# A minibinder against a Caenorhabditis LIM zinc-binding domain-containing protein

The target, a LIM zinc-binding domain-containing protein from Caenorhabditis: MSIELINCGGCKKRITEDEVTKDQVVSLLNRIWHKDHISCVYCKLTISDGRFFKSSVDPMRPSCYACHIQTTHPACVGCSLPVIERGLVAFDRLFHIDCFRCAICNRTIPQRKGFYERDLMLYDDVCYMMYIKDAPNPPMRSPMSNN

The starting minibinder, 80 residues long: NNNDDPQRAVKKGTKEWKEVFIMLAKKALLKVLAKGGTSEVLKKAKTEKEIEKELKKLSDAELFRILNEARDKYGIDEQN

Backbone model:
């Protein structure tokens, strides 16, 4: 936990008046930091461009963009990467539009078309009927947009 | 909601930099006052608005010294 008003938020060493005068510090999160000691709370890498996010795990430490996205956006089931903009929701799972694909032909399944699910695998209608179907069939489903 | 627009670190020489130092010094002096302490500013000002008005007259170096004195003499930090 960052403890003191005049200690660097990163290295915890006392900031000197000379460092302030020589423009070696910046302010973020209501604290003063040496410019090269602004590190992401998650990945520990330096945030060199001064562009940061507040983190939920420690209000006194910043997050970089990549870690902000990773921690604030749900992950695609298909690729495990966060879904930032538009995605598709099917059987309570989130997919990127380009990750919503038939397990057999690997083509994307458009939102307008239906899909089949079996054992957590996605199939388009053609591949399901041709290679998977046995009686009885589940009903075909449509994914929902996450936005 | 997910705000993916980053905040920016405040650099020395901007209006925002001076406002940050004034805010920090004001918080520190209010805590000094609550502990029964004094300072050159607190000799002239007792309310939050009065303190802020006096702090706006000061240089960055003077504001930094106020922060140092609050910490060194009264043990004040941003979490107290």
């Amino acid at each position: 936990m960052s403890i003191e008003l005049i200690n660097c938020g990163g290295c915890k060493k006392r900031i000197t008046e000379d460092e302030v005068t020589k423009d070696q510090v910046v302010s973020l999160l209501n604290r003063i930091w040496h410019k090269d000691h602004i590190s992401c709370v998650y990945c520990k890498l330096t945030i060199s461009d001064g562009r940061f996010f507040k983190s939920s795990v420690d209000p006194m430490r910043p997050s970089c963009y990549a870690c902000h996205i990773q921690t604030t956006h749900p992950a695609c089931v298909g690729c495990s990467l966060p879904v930032i903009e538009r995605g598709l929701v099917a059987f309570d799972r989130l997919f990127h539009i380009d990750c919503f694909r038939c397990a057999i032909c690997n083509r994307t399944i458009p939102q307008r078309k239906g899909f089949y699910e079996r054992d957590l695998m996605l199939y388009d209608d053609v591949c399901y009927m041709m290679y998977i179907k046995d009686a009885p069939n589940p009903p075909m489903r449509s994914p929902m947009s996450n936005n | 909601n997910n705000n993916d627009d980053p905040q920016r670190a405040v650099k020395k020489g901007t209006k925002e930099w001076k406002e940050v130092f004034i805010m920090l010094a004001k918080k520190a002096l209010l805590k000094v006052l609550a502990k029964g302490g004094t300072s050159e500013v607190l000799k002239k000002a007792k309310t939050e608005k009065e303190i802020e008005k006096e702090l706006k007259k000061l240089s960055d170096a003077e504001l930094f010294r106020i922060l140092n004195e609050a910490r060194d003499k009264y043990g004040i930090d941003e979490q107290n």

The site is an extended one. The binder's N-terminal loop runs from target H68 and H73 past target G50, F52 and S27, with which it pairs backbone to backbone. Binder helix 1 covers a largely nonpolar surface around target V26 and I32, while helix 4 meets target I6, R14 and E17.

Every structure and binding outcome here is computed rather than measured. Each round mutates the template, meaning the best design so far. Target residues are labelled as such, and all others belong to the binder.

## Helix 1 and the N-terminal loop

Round 1 makes A28->S in helix 1, where the alanine only grazes target L5. Predicted engagement of the target stays about the same, and the template stands. The serine finds no stable partner, which suggests that a hydroxyl has little to offer at this nonpolar edge.

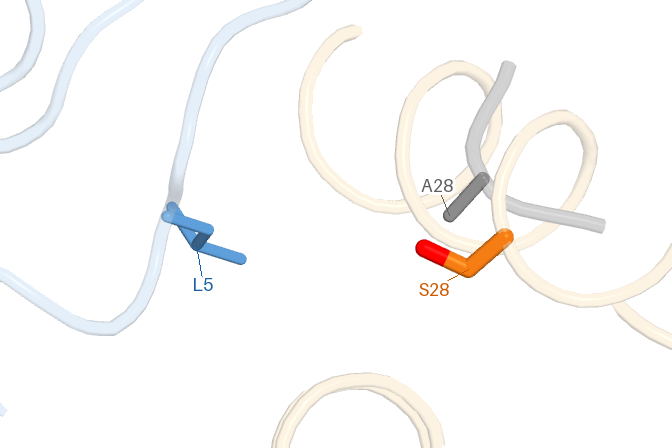
A28->S beside target L5, with the old side chain in gray, the new one in orange and the target in blue. Dashes in these pictures mark polar contacts in a single prediction; the discussion ignores those that don't recur across predictions.

Round 2 pairs R8->E with K12->P in the loop. R8 lies against the similarly charged target R51, and K12 rests on target V20. The pair improves predicted affinity and enters the template. E8 forms a salt bridge with target R51, P12 covers target V20 and V25, and W17 now also reaches target V20. Relief of repulsion could help, as could a rigid nonpolar ring against the valines, but this round cannot separate them.

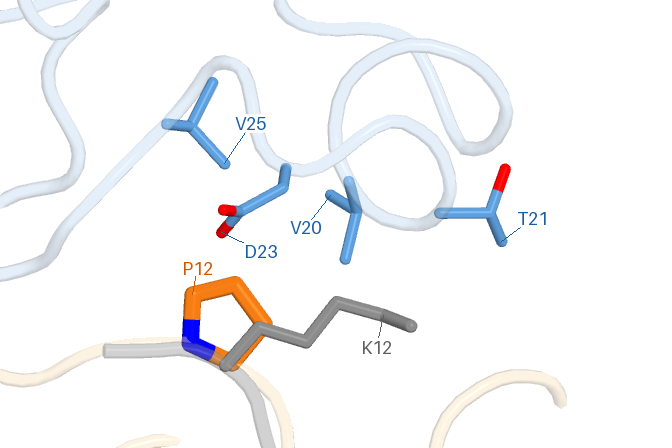
K12->P with target V20, T21, D23 and V25.

Round 3 tries D4->K. The aspartate hydrogen-bonds to target H68 and H73 and leans on target I69. With this mutation, binding would probably be severely compromised, so D4 stays. The variant cannot be placed reliably on the target, leaving no new contacts to read. A long, positive side chain is presumably a poor substitute for a short hydrogen-bond acceptor between histidines.

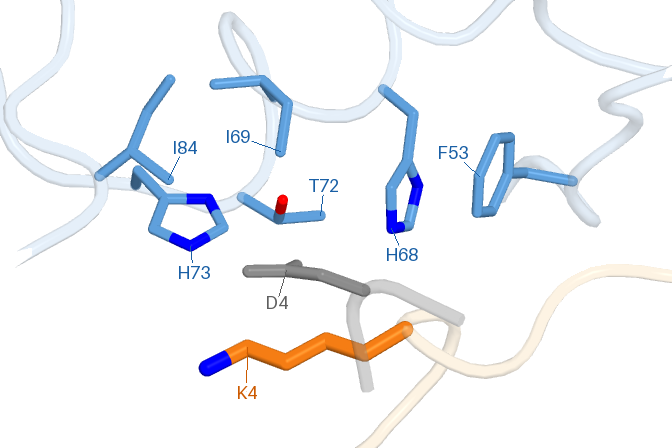
D4->K with target H68, I69, T72 and H73.

## Helix 4 and the terminal loops

Round 4 makes R71->V in helix 4. The arginine, salt-bridged to target E4 in the starting design, lies against the positive target R14 in the template. The mutation appears to improve modelled binding and is carried forward. V71 touches both target I6 and R14, so it probably removes a repulsion while adding nonpolar contact.

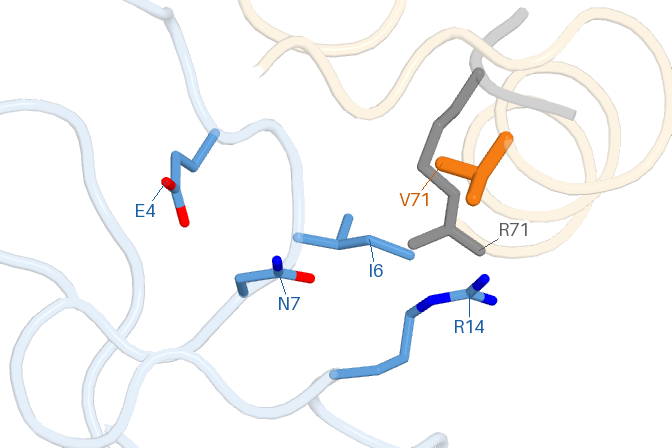
R71->V with target E4, I6, N7 and R14.

Round 5 tests D4->R, again replacing the partner of target H68, I69 and H73. Given this mutation, the binder is predicted to bind worse, and the template is kept. R4 rests against target H68 without the histidine hydrogen bonds, and E8 loses its salt bridge to target R51. Arginine cannot accept hydrogen bonds as aspartate does, and its bulk may also shift the loop.

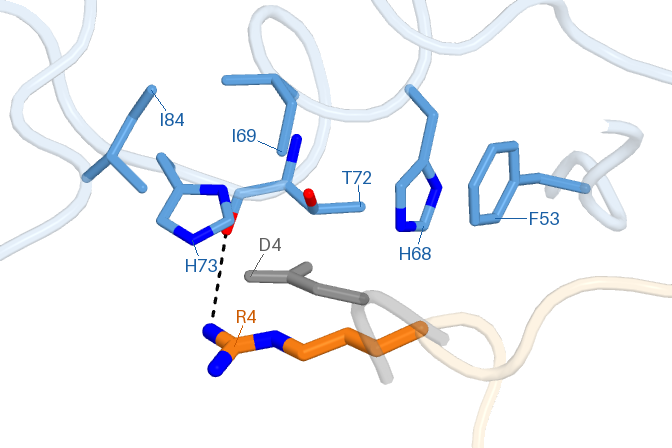
D4->R with target F53, H68, I69 and H73.

Round 6 applies E8->R, restoring the starting residue where the glutamate forms a salt bridge with target R51. Computed engagement persists essentially unchanged, and E8 remains. R8 again sits near a like charge, at no evident cost. This suggests that the salt bridge is worth little, perhaps because water screens it, and that K12->P supplies most of the gain in round 2.

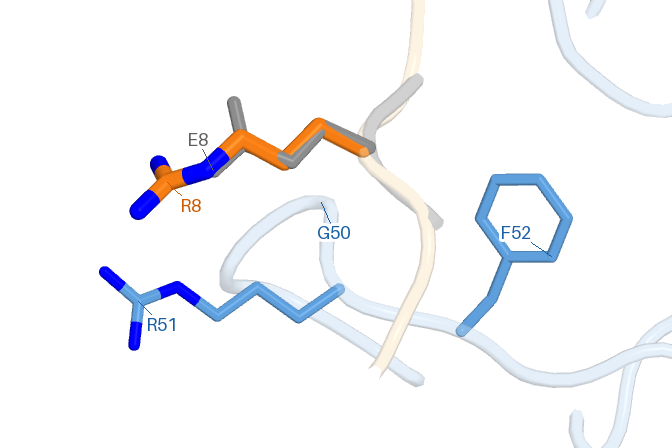
E8->R with target G50, R51 and F52.

Round 7 makes E78->N in the C-terminal tail, where the glutamate brushes target S2, I3 and E4. This leaves predicted affinity about as it is, and the template with it. N78 settles on target L5 while I76 leaves that residue, so one contact may simply replace another.

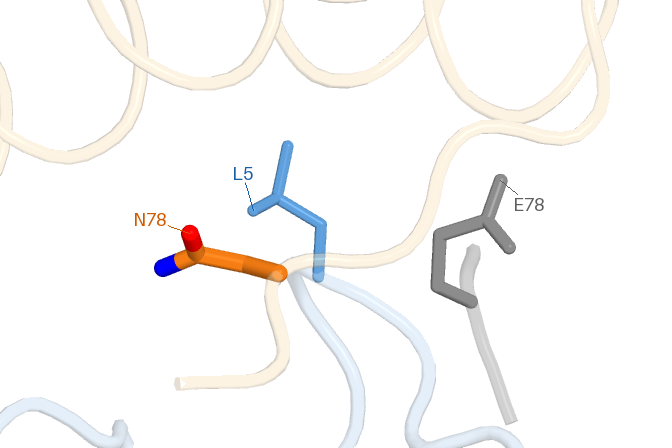
E78->N near target L5, with the old binder laid onto the new pose.

Round 8 combines D4->N with V10->R. D4 bonds to target H68 and H73, while V10 lies on target S27 and pairs with its backbone. With both mutations, modelled binding would probably be little affected, and neither is adopted. N4 keeps a hydrogen bond to target H68, and R10 keeps the backbone pairing. Asparagine has the length of aspartate and can still accept a bond, which may explain the tolerance. The backbone bond at position 10 evidently does not require valine.

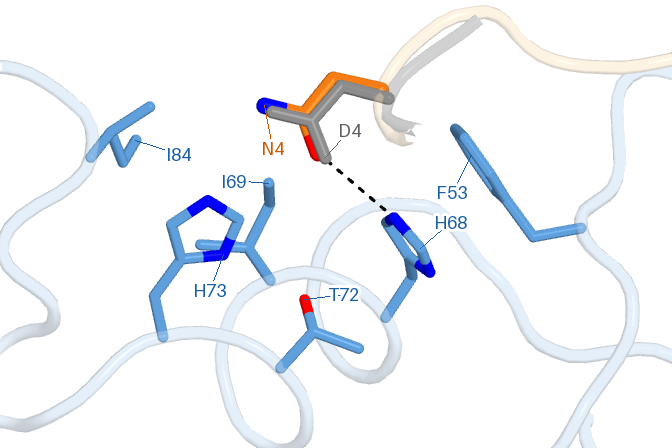
D4->N with target H68, I69, T72 and H73.

Round 9 tries F64->L in helix 4, where the ring covers target I15, T16 and E17. The mutation appears to have no real effect on predicted binding, so F64 stays. L64 retains target T16 and E17 but not I15. A somewhat smaller hydrophobic side chain seems sufficient for this surface.

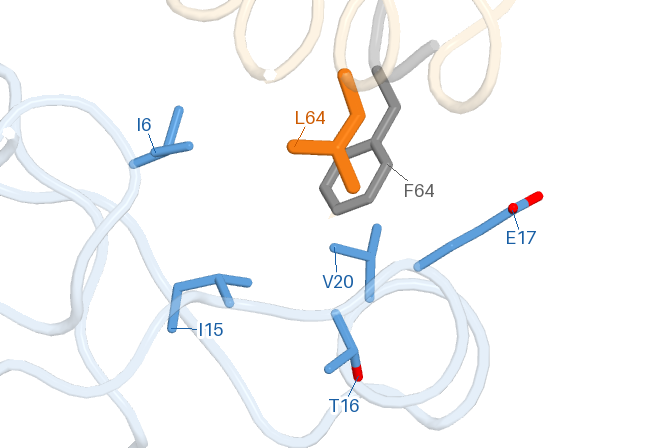
F64->L with target I6, I15, T16, E17 and V20.

## Along the face of helix 1

Round 10 joins D4->Q to M23->H. D4 holds target H68 and H73, and M23 in helix 1 lies against target N30. Predicted engagement wanes sharply, and both mutations are dropped. Q4 touches target H68 without the hydrogen bonds, N3 loses its backbone bond to that histidine, and H23 hardly reaches target N30. Glutamine may be too long for a place that tolerates asparagine, though the loss of the methionine could share the blame.

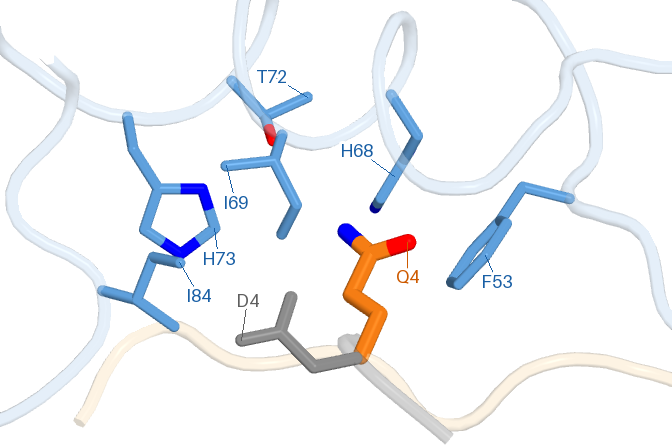
D4->Q with target F53, H68, I69 and H73.

Round 11 makes F21->L, replacing a ring that sits on target I32. This improves predicted affinity, and L21 joins the template. The leucine itself only skims target I32, but L24 and A28 now reach target L5, while W17 leaves target V25. The benefit is probably indirect, with a less bulky side chain letting helix 1 seat differently.

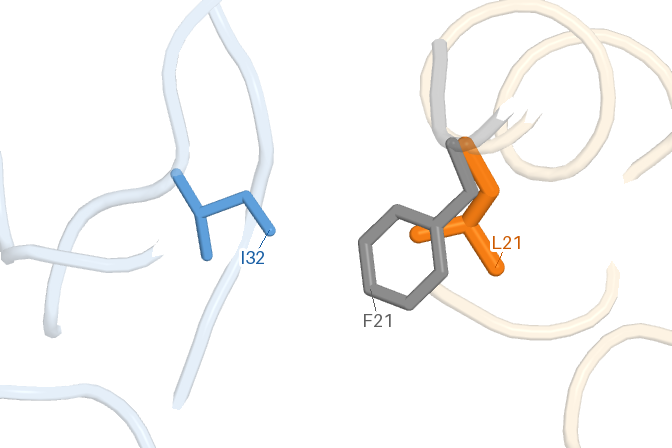
F21->L beside target I32.

Round 12 pairs L24->F with N80->Y. L24 contacts target L5 and I32, and the terminal N80 has only glancing contact with target S2, E4 and N7. Given both, the binder is expected to bind about as before, so the template stands. F24 extends to target N30 and R31, A28 loses target L5, and Y80 finds no lasting partner. The ring's wider reach may be offset by looser packing further along the helix.

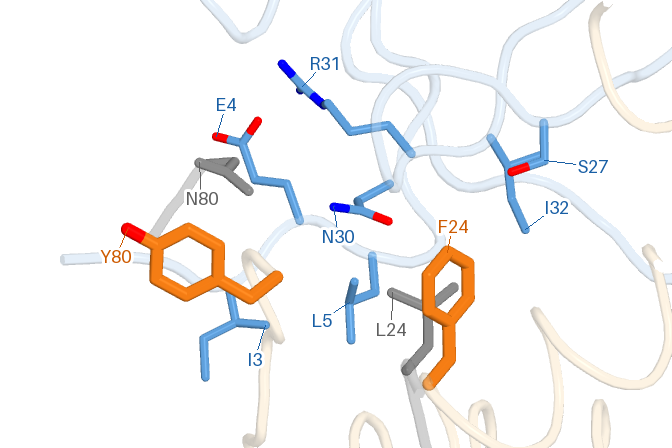
L24->F and N80->Y with target L5, N30, R31 and I32.

Round 13 tests L21->A, shortening a side chain in light contact with target I32. If this mutation were kept, predicted binding would be compromised, so L21 remains. A21 has no persistent contact, V20 leaves target S27, and A28 and I76 both leave target L5. Together with round 11, this points to a preferred size: phenylalanine may crowd the helix, whereas alanine may give it too little support.

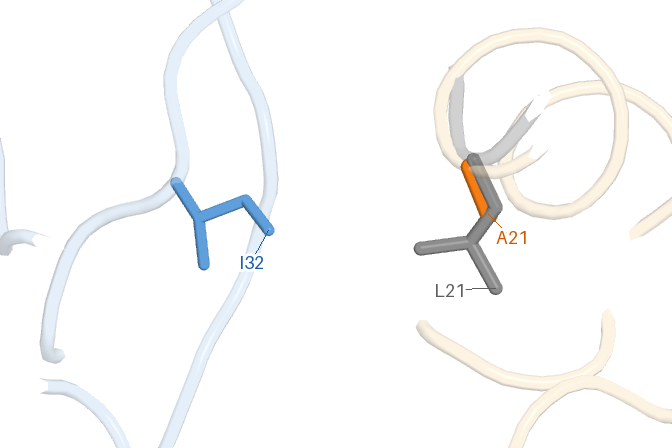
L21->A beside target I32.

## Helix 4 and the C-terminal tail

Round 14 makes N68->V, at a residue that hydrogen-bonds to target R14. The mutation appears to make little difference to modelled binding and is not carried forward. V68 only grazes target I6 and R14. Meanwhile R65 gains a salt bridge with target E17, and V71 trades target R14 for target L5. These adjustments may compensate for the missing bond.

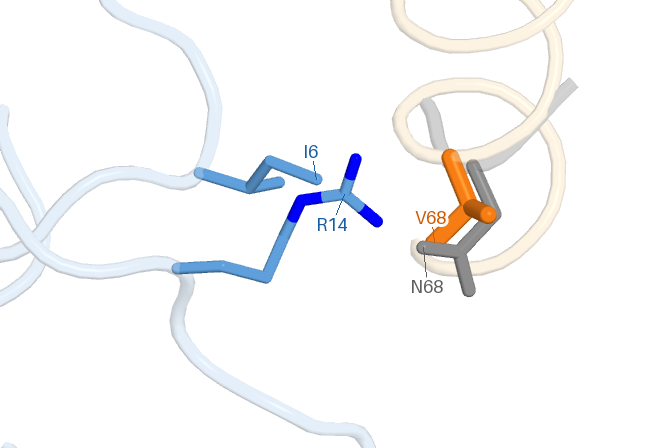
N68->V with target I6 and R14.

Round 15 tries N80->S at the chain's end, which brushes target S2, E4 and N7. With serine there, the binder is predicted to bind much the same, and the template is retained. S80 makes no regular contact and the other contacts hold, as would be expected of a loose terminus.

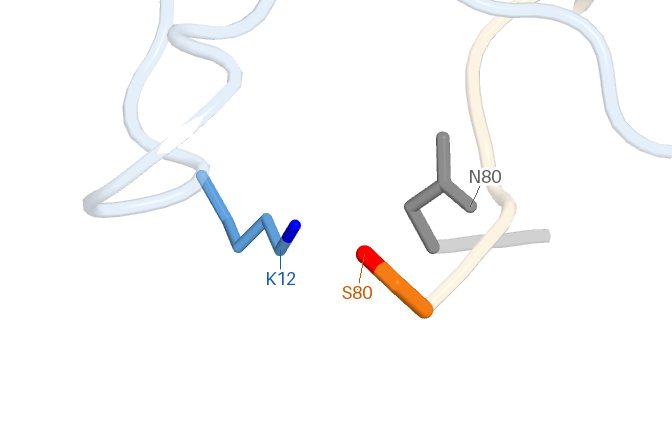
N80->S and target K12, with the old binder laid onto the new pose.

Round 16 combines E8->L with V71->D. In the current template E8 only skims target G50, R51 and F52, while V71 lies on target I6 and R14. Computed engagement holds roughly level, and neither mutation is taken up. L8 rests on target R51, and D71 gives up target I6 but forms a salt bridge with target R14. Charge pairing may stand in for nonpolar contact at position 71, although the paired mutations could mask each other.

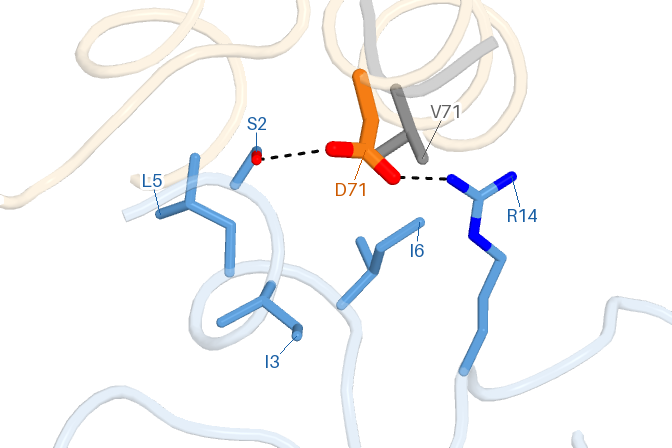
V71->D with target L5, I6 and R14.

Round 17 pairs A61->E with D77->E. A61 is at the fringe of target E17. D77 lies on target L5 and hydrogen-bonds to the backbone of target L5 and I6, close to the negative target E4. The pair leaves expected affinity about as it is, and the template stands. E61 remains marginal, E77 merely brushes target S2, and L24 and A28 lose target L5. The contacts do not explain why these losses cost so little.

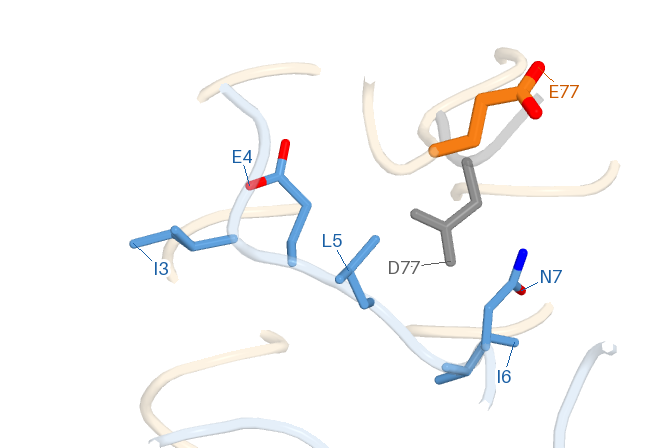
D77->E with target I3, E4, L5, I6 and N7.

Round 18 makes Q79->W, where the glutamine has slight contact with target M1 and S2. Were this mutation adopted, predicted binding would be nearly untouched, so Q79 stays. W79 only grazes target I3, while L24 and I76 lose target L5. A large ring probably gains little where it has no pocket to fill.

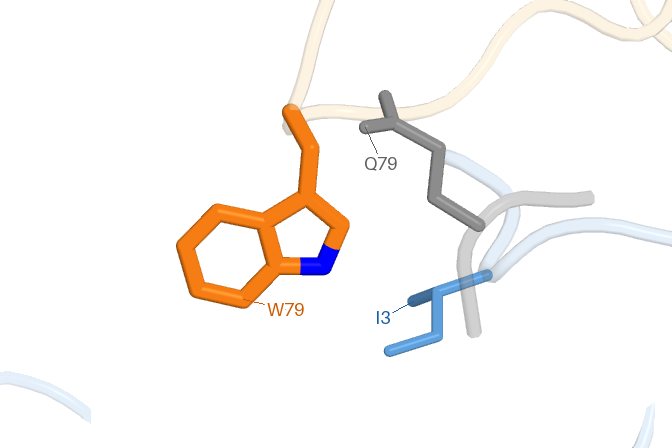
Q79->W near target I3, with the old binder laid onto the new pose.

Round 19 tests D77->V, replacing the carboxylate that sits near target E4 and bonds to the backbone of target L5 and I6. The mutation appears to leave computed binding much the same, and D77 is kept. V77 lies along target S2, I3 and E4, and E78 pairs with the backbone of target I3 and touches target L5, which L24 and A28 release. The tail seems to have alternative arrangements of similar worth.

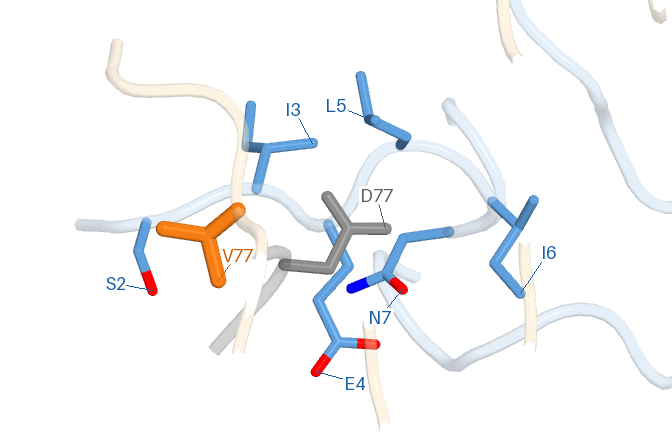
D77->V with target S2, I3, E4, L5 and I6.

## The whole interface

The best design overall is the template from round 11. It carries R8->E, K12->P, F21->L and R71->V, and is predicted to bind far better than the start, with a confidently modelled interface.

Its sequence: NNNDDPQEAVKPGTKEWKEVLIMLAKKALLKVLAKGGTSEVLKKAKTEKEIEKELKKLSDAELFRILNEAVDKYGIDEQN

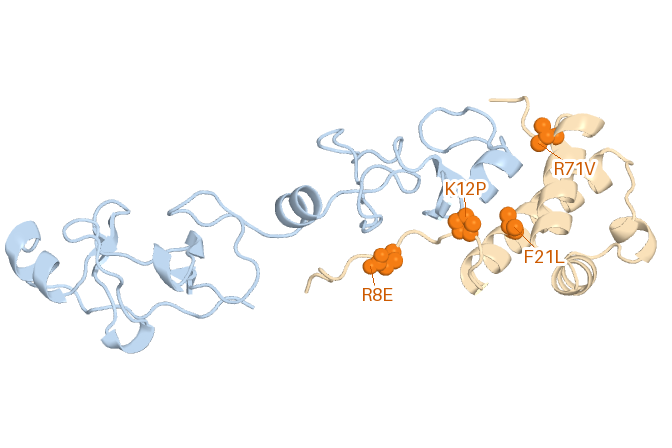
The final complex, with the target in pale blue, the binder in pale orange and the side chains that differ from the start as orange spheres.

In the N-terminal loop, the predictions favor a short hydrogen-bond acceptor at position 4, facing target H68 and H73. Aspartate serves, and asparagine seems tolerated. Q7, A9 and V10 hold the loop through backbone bonds, and proline appears to suit position 12, against target V20 and V25.

Along helix 1, the favored face is nonpolar, with W17 spread over target V20, V26, S27 and I32, a medium-sized leucine at position 21, and leucine or phenylalanine at 24. Helix 4 accepts either of those residues at 64, and at 71 it does better with valine, or possibly aspartate, beside target R14. The charge at position 8 and the tail side chains tried matter little.

The predictions argue against long, positive side chains at position 4, glutamine there combined with histidine at 23, phenylalanine or alanine at 21, and arginine at 71.